Engineer: A glutamate stands out at this site, on a helix among arginines, alanines and leucines. It belongs to UPF0102 protein E6G45_07550 from Actinomycetota, and the binder is a nanobody, numbered sequentially along its chain.

Target: MSAKKKQPPGSPPSRASTRAIGSRAERRVLWHYRLRGYRILGANVWIGGYELDLVVRRGGTLVFCEVKAKGGRDRGDPLEMVSPEKQRRLRRAAEAWLAANLEHAGLDVRFDVLALREGRLERVPL

Starting nanobody: QVQLQESGGGLVQAGGSLRLSCAASGNILSNNFAGWYRQAPGKEREFVAAILSTGGPVYADSVKGRFTISRDNAKNTVYLQMNSLKPEDTAVYYCASILRGYWGQGTQVTVSS

Predicted structure:
Amino acid sequence: MSAKKKQPPGSPPSRASTRAIGSRAERRVLWHYRLRGYRILGANVWIGGYELDLVVRRGGTLVFCEVKAKGGRDRGDPLEMVSPEKQRRLRRAAEAWLAANLEHAGLDVRFDVLALREGRLERVPL
Amino acid sequence: QVQLQESGGGLVQAGGSLRLSCAASGNILSNNFAGWYRQAPGKEREFVAAILSTGGPVYADSVKGRFTISRDNAKNTVYLQMNSLKPEDTAVYYCASILRGYWGQGTQVTVSS
Repeated sequence: MSAKKKQPPGSPPSRASTRAIGSRAERRVLWHYRLRGYRILGANVWIGGYELDLVVRRGGTLVFCEVKAKGGRDRGDPLEMVSPEKQRRLRRAAEAWLAANLEHAGLDVRFDVLALREGRLERVPL
Repeated sequence: QVQLQESGGGLVQAGGSLRLSCAASGNILSNNFAGWYRQAPGKEREFVAAILSTGGPVYADSVKGRFTISRDNAKNTVYLQMNSLKPEDTAVYYCASILRGYWGQGTQVTVSS
């Protein structure tokens, strides 16, 4: 069994699952949304071979959020554009998630990429 | 400007059939997550059917076995074949490119008993 909430660190799950929130960046982004009234619908969700870091909802808005973190001090530009390949994978994961969670279909969908840089959250353009 | 245009709505007797079409002026339906929603008077808009970017269909339980979604990628068009229609299917039907955030103006479907 390689896909459960108690999976070893660094091992991808072999099936759809939710991994426990573990990183400092992930916890900061989680609280960013909670403080703004969003409900957390999923965290570290693997579905159909894709990973969604965070799925949150407030009213009629559904957000798929990717969390970027760099070890220690950021070694790259956190505002660097998300690659076309990453954007395609994000769309596919969101699509698979919605197909499995139809009660949230029909909402306004937003994609966020948030980076933790020197203790501050910054939005990465898509 | 990219737009979605629904057609094929109308008045039909219970037990009848209609086929809805949705055409896009830009490439937002072919190989995209697209679908149909409906809204009856006094009710919230609800999901009806969608077709995945890879071609697989998804249906609301209320329409499974009666409705069929399909897509013609060459024509950038999505279809909804509605069979065994019931008065409860009466609504305005909207086409959407779901992750792209484009919505059509809607087409009225009225099923009389």

Analyst: That is the target's Glu95, contacted by the binder's Phe33, Leu52, Ser53 and Leu99. The binder's framework residues Tyr37 and Phe47 lie over the target's Leu102, Ala105 and Gly106. Every structure and effect on binding here is computed, not measured. Each mutant is built on and compared with the incumbent, the best design so far.

Engineer: Should I expect S53K+Y59R to leave binding intact, or change it?

Analyst: Change it, much for the worse, with no reliable complex predicted. In CDR2, Ser53 hydrogen-bonds to the target's Glu95 through side chain and backbone, while Tyr59 grazes the target's Leu102. Lysine could pair with glutamate, but may be too long here.

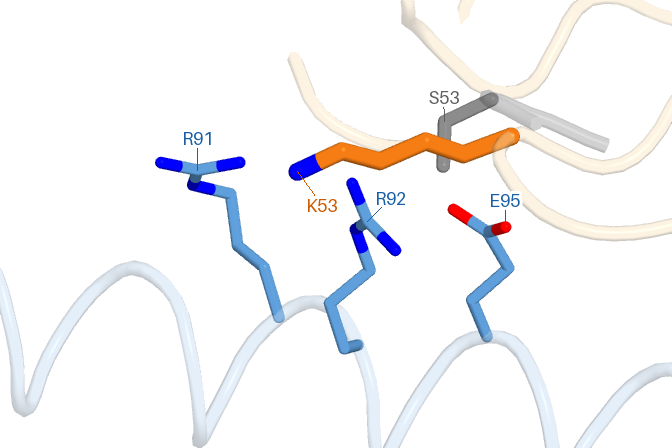
S53K laid onto the earlier pose near the target's Arg91, Arg92 and Glu95, with the old side chain gray, the new one orange and target residues blue. Throughout, dashed lines are the polar contacts of just the one model drawn; a bond that most other predictions lack is treated as absent in the text.

Engineer: How is binding affected by F33T+S53P?

Analyst: Very negatively, in the prediction. Phe33 in CDR1 rests against the target's Glu95 and Leu98, and threonine offers less surface. Proline has neither a hydroxyl nor a backbone NH, so it probably forfeits Ser53's hydrogen bonds.

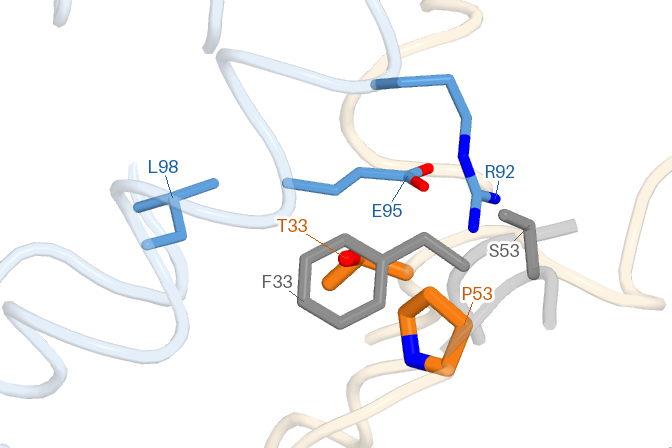
F33T+S53P with the target's Arg92, Glu95 and Leu98.

Engineer: What would you anticipate from L52V+S53D+L99R?

Analyst: A steep predicted decline. Leu52 leans on the target's Glu95, and Leu99 in CDR3 meets its Arg91, Glu95 and Val109. Valine shortens the first contact, while aspartate and arginine could each face a like charge. No dependable model emerges to confirm that.

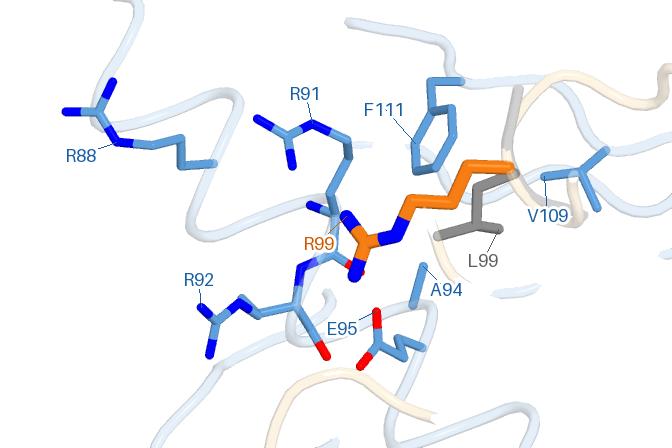
L99R laid onto the earlier pose near the target's Arg91, Glu95 and Val109.

Engineer: Characterise the effect of L52G+L99P.

Analyst: Strongly unfavourable, as modelled. Both leucines lie against the target's Glu95. Glycine removes one side chain, and proline shortens the other and constrains CDR3, so lost hydrophobic contact is a plausible cause.

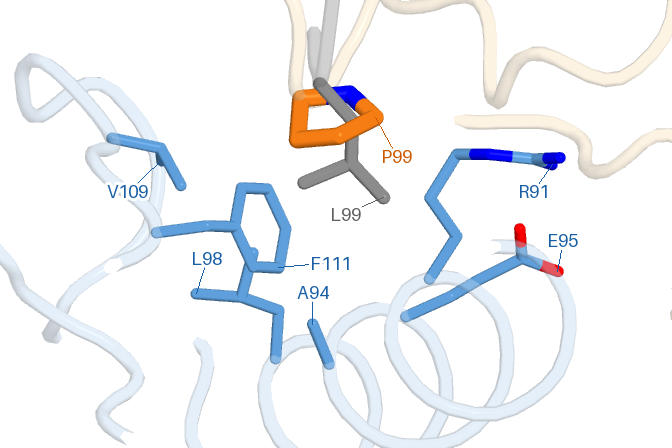
L99P laid onto the earlier pose near the target's Arg91, Glu95 and Val109.

Engineer: Does T54P+L99I leave binding intact?

Analyst: No, predicted binding falls sharply. Thr54 only brushes the target's Arg92 and Glu95, but proline could distort CDR2. Isoleucine keeps Leu99's greasiness while branching closer to the backbone, which may spoil the fit. Either could be responsible.

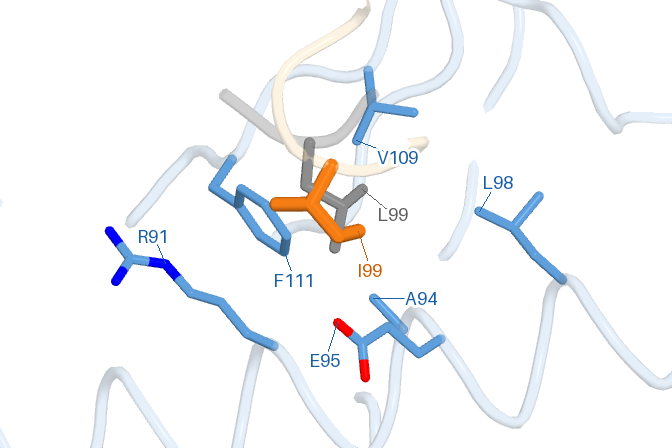
L99I with the target's Arg91, Glu95 and Val109.

Engineer: How is binding affected by L52V+S53D alone?

Analyst: Very negatively, by prediction, so this pair is damaging even with Leu99 retained. Aspartate replaces a hydrogen-bond donor with a negative charge beside the target's Glu95. Repulsion seems likely, though the shorter valine may contribute.

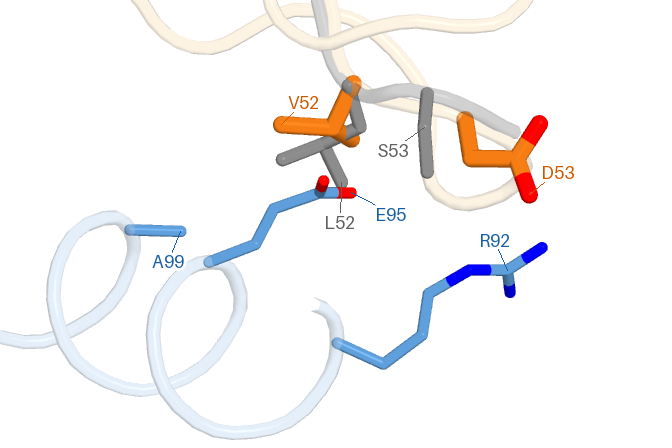
L52V+S53D laid onto the earlier pose near the target's Arg92, Glu95 and Ala99.

Engineer: What outcome would you anticipate for L52N+V58M?

Analyst: A large computed decline, with no trustworthy placement. Asparagine puts a polar group where Leu52 meets the target's Glu95. Methionine lengthens the CDR2 side chain that touches the target's Leu102. Their effects can't be separated.

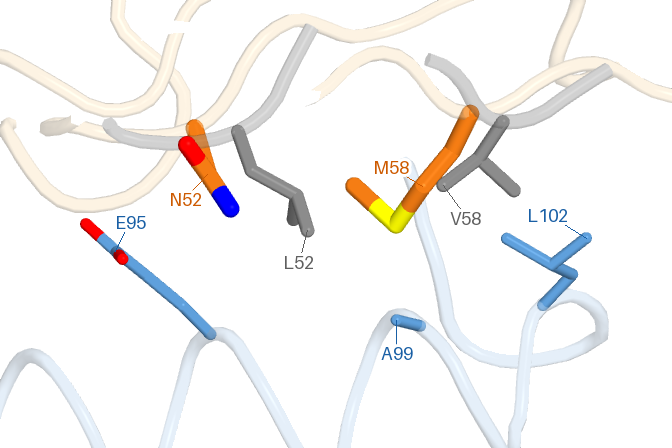
L52N+V58M with the target's Glu95, Ala99 and Leu102.

Engineer: Characterise Y59A+L99Y.

Analyst: Unfavourable: predicted binding suffers, though less drastically. Alanine gives up Tyr59's light touch on the target's Leu102, and tyrosine may crowd Leu99's spot by the target's Arg91 and Val109. The new geometry is too uncertain to tell.

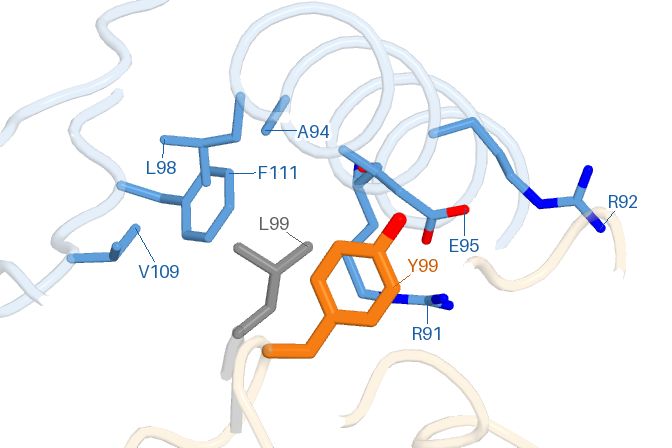
L99Y laid onto the earlier pose near the target's Arg91, Glu95 and Val109.

Engineer: Should I expect S53G+V58L+Y59L to change binding?

Analyst: Yes, the prediction is far worse. Both new leucines keep nonpolar surface near the target's Leu102. Glycine, however, removes the hydroxyl that bonds to its Glu95 and may loosen CDR2, making it my main suspect.

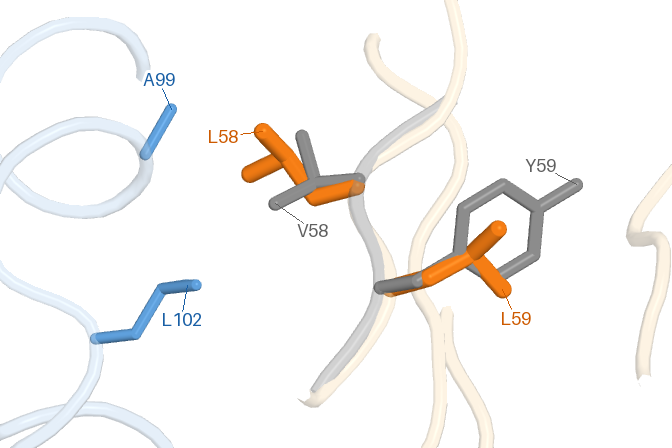
V58L+Y59L laid onto the earlier pose near the target's Ala99 and Leu102.

Engineer: How does F33L+V58Q+L99I affect binding?

Analyst: Very negatively, as computed. It alters three hydrophobic contacts, with the target's Leu98, Leu102 and Val109 respectively, and glutamine makes the middle one polar. L99I has now appeared in two poor mutants, but never alone.

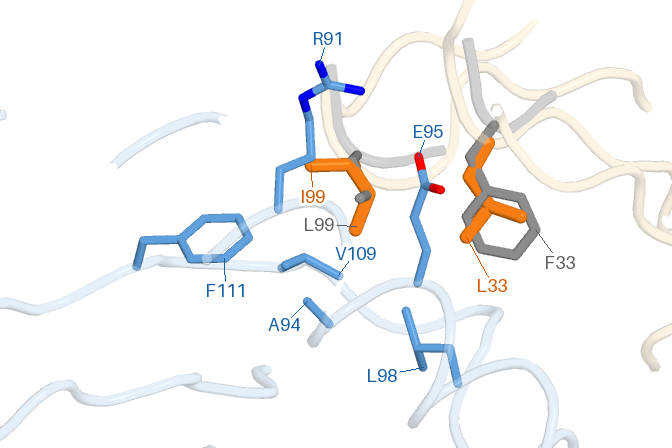
F33L+L99I with the target's Glu95, Leu98 and Val109.

Engineer: What would you anticipate from G56R+V58L?

Analyst: Essentially no predicted change. Leu58 keeps valine's contact with the target's Leu102 and also reaches its Ala99. Arg56 skims that alanine, where glycine had no steady contact. Both seem tolerated, but the starting design remains the incumbent.

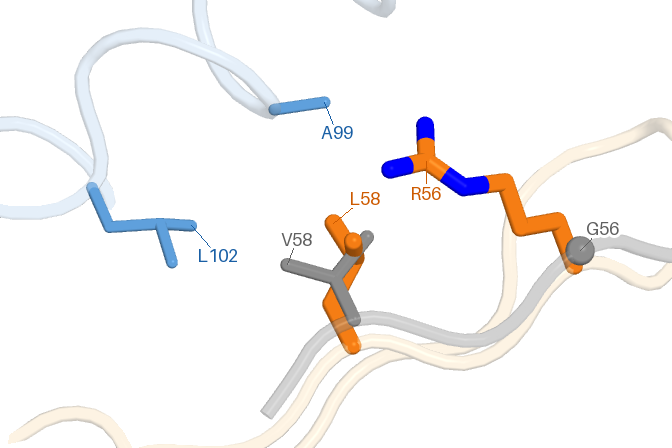
G56R+V58L with the target's Ala99 and Leu102.

Engineer: Characterise the effect of L29F+N31G.

Analyst: Favourable: predicted binding improves, and this becomes the incumbent. Neither CDR1 position steadily touches the target, before or after. Elsewhere, Phe33 gains a backbone hydrogen bond to the target's Glu95, Leu52 reaches the target's Ala99, and Ile98 meets the target's Val109. I infer that a reshaped CDR1 seats the other residues better.

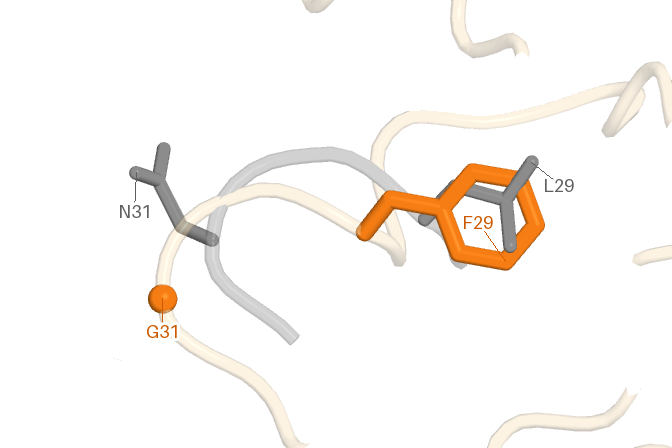
L29F+N31G, with no target residue close enough to be drawn.

Engineer: Would F33Y+V58L leave binding intact, or change it?

Analyst: Change it for the better, the prediction says, so both are carried forward. Tyr33 still lies against the target's Glu95 and Leu98, without the backbone hydrogen bond. Leu58 spans the target's Ala99 and Leu102, a nonpolar patch that should suit it. Meanwhile Leu52 leaves that alanine and Tyr37 leaves the target's Ala105. With gains and losses mixed, neither substitution earns sole credit.

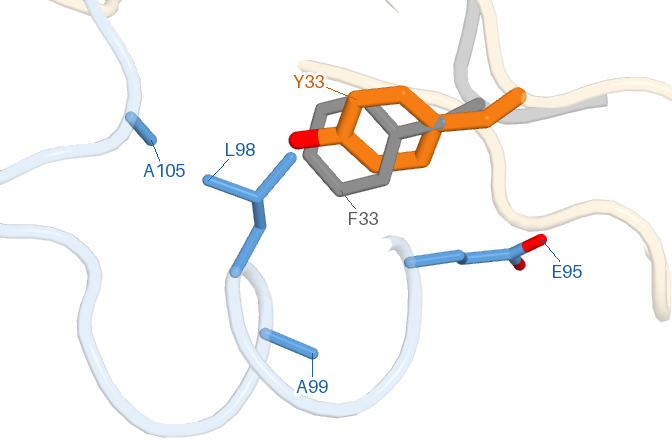
F33Y with the target's Glu95, Leu98, Ala99 and Ala105.

Engineer: How is binding affected by I28V+Y33L?

Analyst: Very negatively, with no credible complex predicted. Leucine replaces the ring resting on the target's Glu95 and Leu98. Ile28 has no steady target contact, but trimming it might shift CDR1. The contacts don't settle which matters.

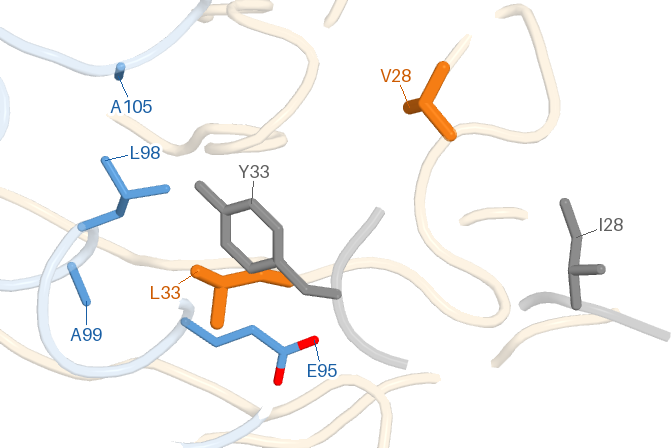
I28V+Y33L with the target's Glu95 and Leu98.

Engineer: What would you anticipate from P57I+R100Y?

Analyst: About the same predicted binding, so the incumbent stays. Position 57 makes no steady contact either way. Tyr100 in CDR3 keeps touching the target's Arg91 and removes the like-charge pairing. Leu99 gains a backbone hydrogen bond to that arginine but loses the target's Val109, while Tyr37 and Ile98 pick up nonpolar contacts. These shifts may cancel.

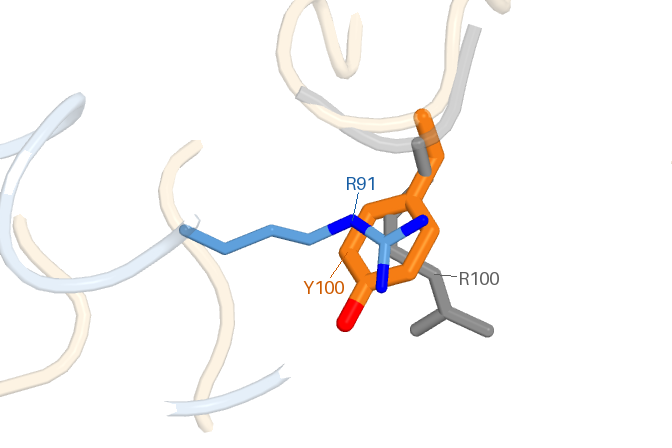
R100Y with the target's Arg91.

Engineer: Characterise L52K+L99Y.

Analyst: Strongly unfavourable in the prediction. In the incumbent, Leu99 nestles among the target's Arg91, Ala94, Glu95, Leu98, Val109 and Phe111, probably too snugly for tyrosine. Lysine could attract the target's Glu95, but any such benefit fails to rescue this pair.

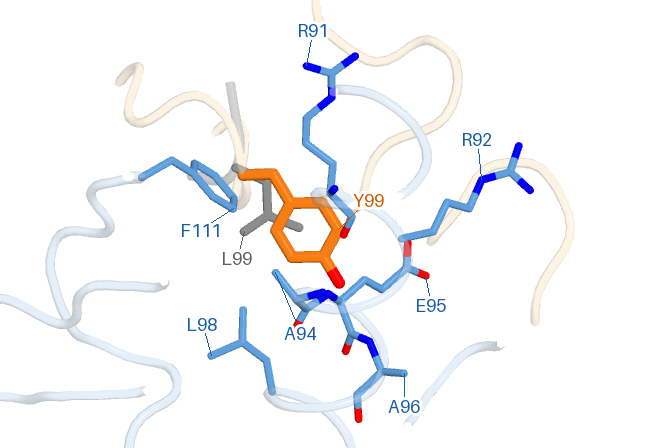
L99Y laid onto the earlier pose near the target's Ala94, Glu95, Leu98 and Phe111.

Engineer: Should I expect Y33L+I98P+R100L to change binding?

Analyst: Yes, for the better, as modelled, making a new incumbent. Leu33 touches the target's Glu95 but no longer its Leu98, and Pro98 only grazes the target's Val109. Leu100 has little contact with the target's Arg91 but removes the like charge. Tyr37 regains the target's Ala105, while Trp103 loses a hydrogen bond to the target's Asp108.

Thinner contacts don't explain a gain. Proline may stiffen CDR3, and charge relief may help, though the R100Y mutant offered that without improving. Leucine at 33 evidently depends on its company.

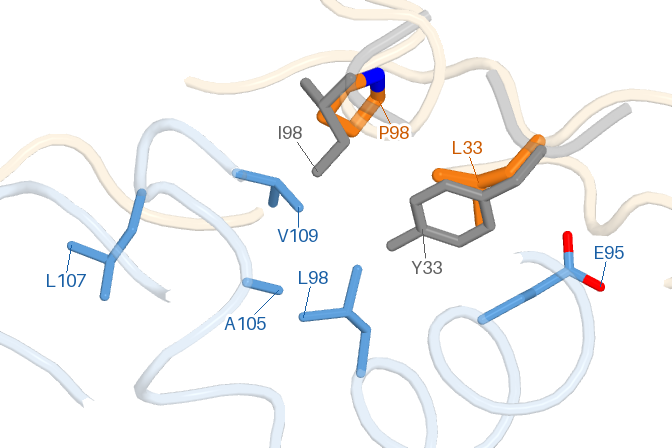
Y33L+I98P with the target's Glu95, Leu98 and Val109.

Engineer: Which design comes out best overall?

Analyst: That one, which is L29F+N31G+F33L+V58L+I98P+R100L relative to the start. Its predicted binding is far better, and its interface is confidently modelled.

Final nanobody: QVQLQESGGGLVQAGGSLRLSCAASGNIFSGNLAGWYRQAPGKEREFVAAILSTGGPLYADSVKGRFTISRDNAKNTVYLQMNSLKPEDTAVYYCASPLLGYWGQGTQVTVSS

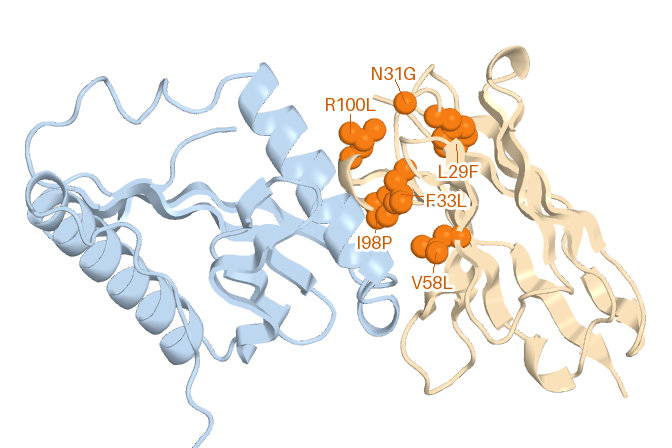
The whole final complex, with the target pale blue, the binder pale orange and side chains that differ from the start as orange spheres.

Engineer: So what does this target want from a binder?

Analyst: The predictions favour a small hydrogen-bond donor with nonpolar neighbours around the target's Glu95. Ser53 bonds to that glutamate and the target's Arg92, with Leu52 and Leu33 alongside. Leu99 fills the hollow by the target's Ala94, Leu98, Val109 and Phe111, and Leu58 covers its Ala99.

The framework matters too. Aromatic Tyr37 and Phe47 cover the target's Leu102, Ala105 and Gly106, while Glu44 and Arg45 form salt bridges with its Arg57 and Asp108 respectively.

The predictions argue against replacing the binder's Leu52, Ser53 or Leu99: every mutant doing so fares worse, although each carries several substitutions. They favour a hydrophobic side chain at 58 and an aromatic or, in the right setting, leucine at 33. The room for predicted improvement lies there and in the loop residues around the main contacts, at 29, 31, 98 and 100.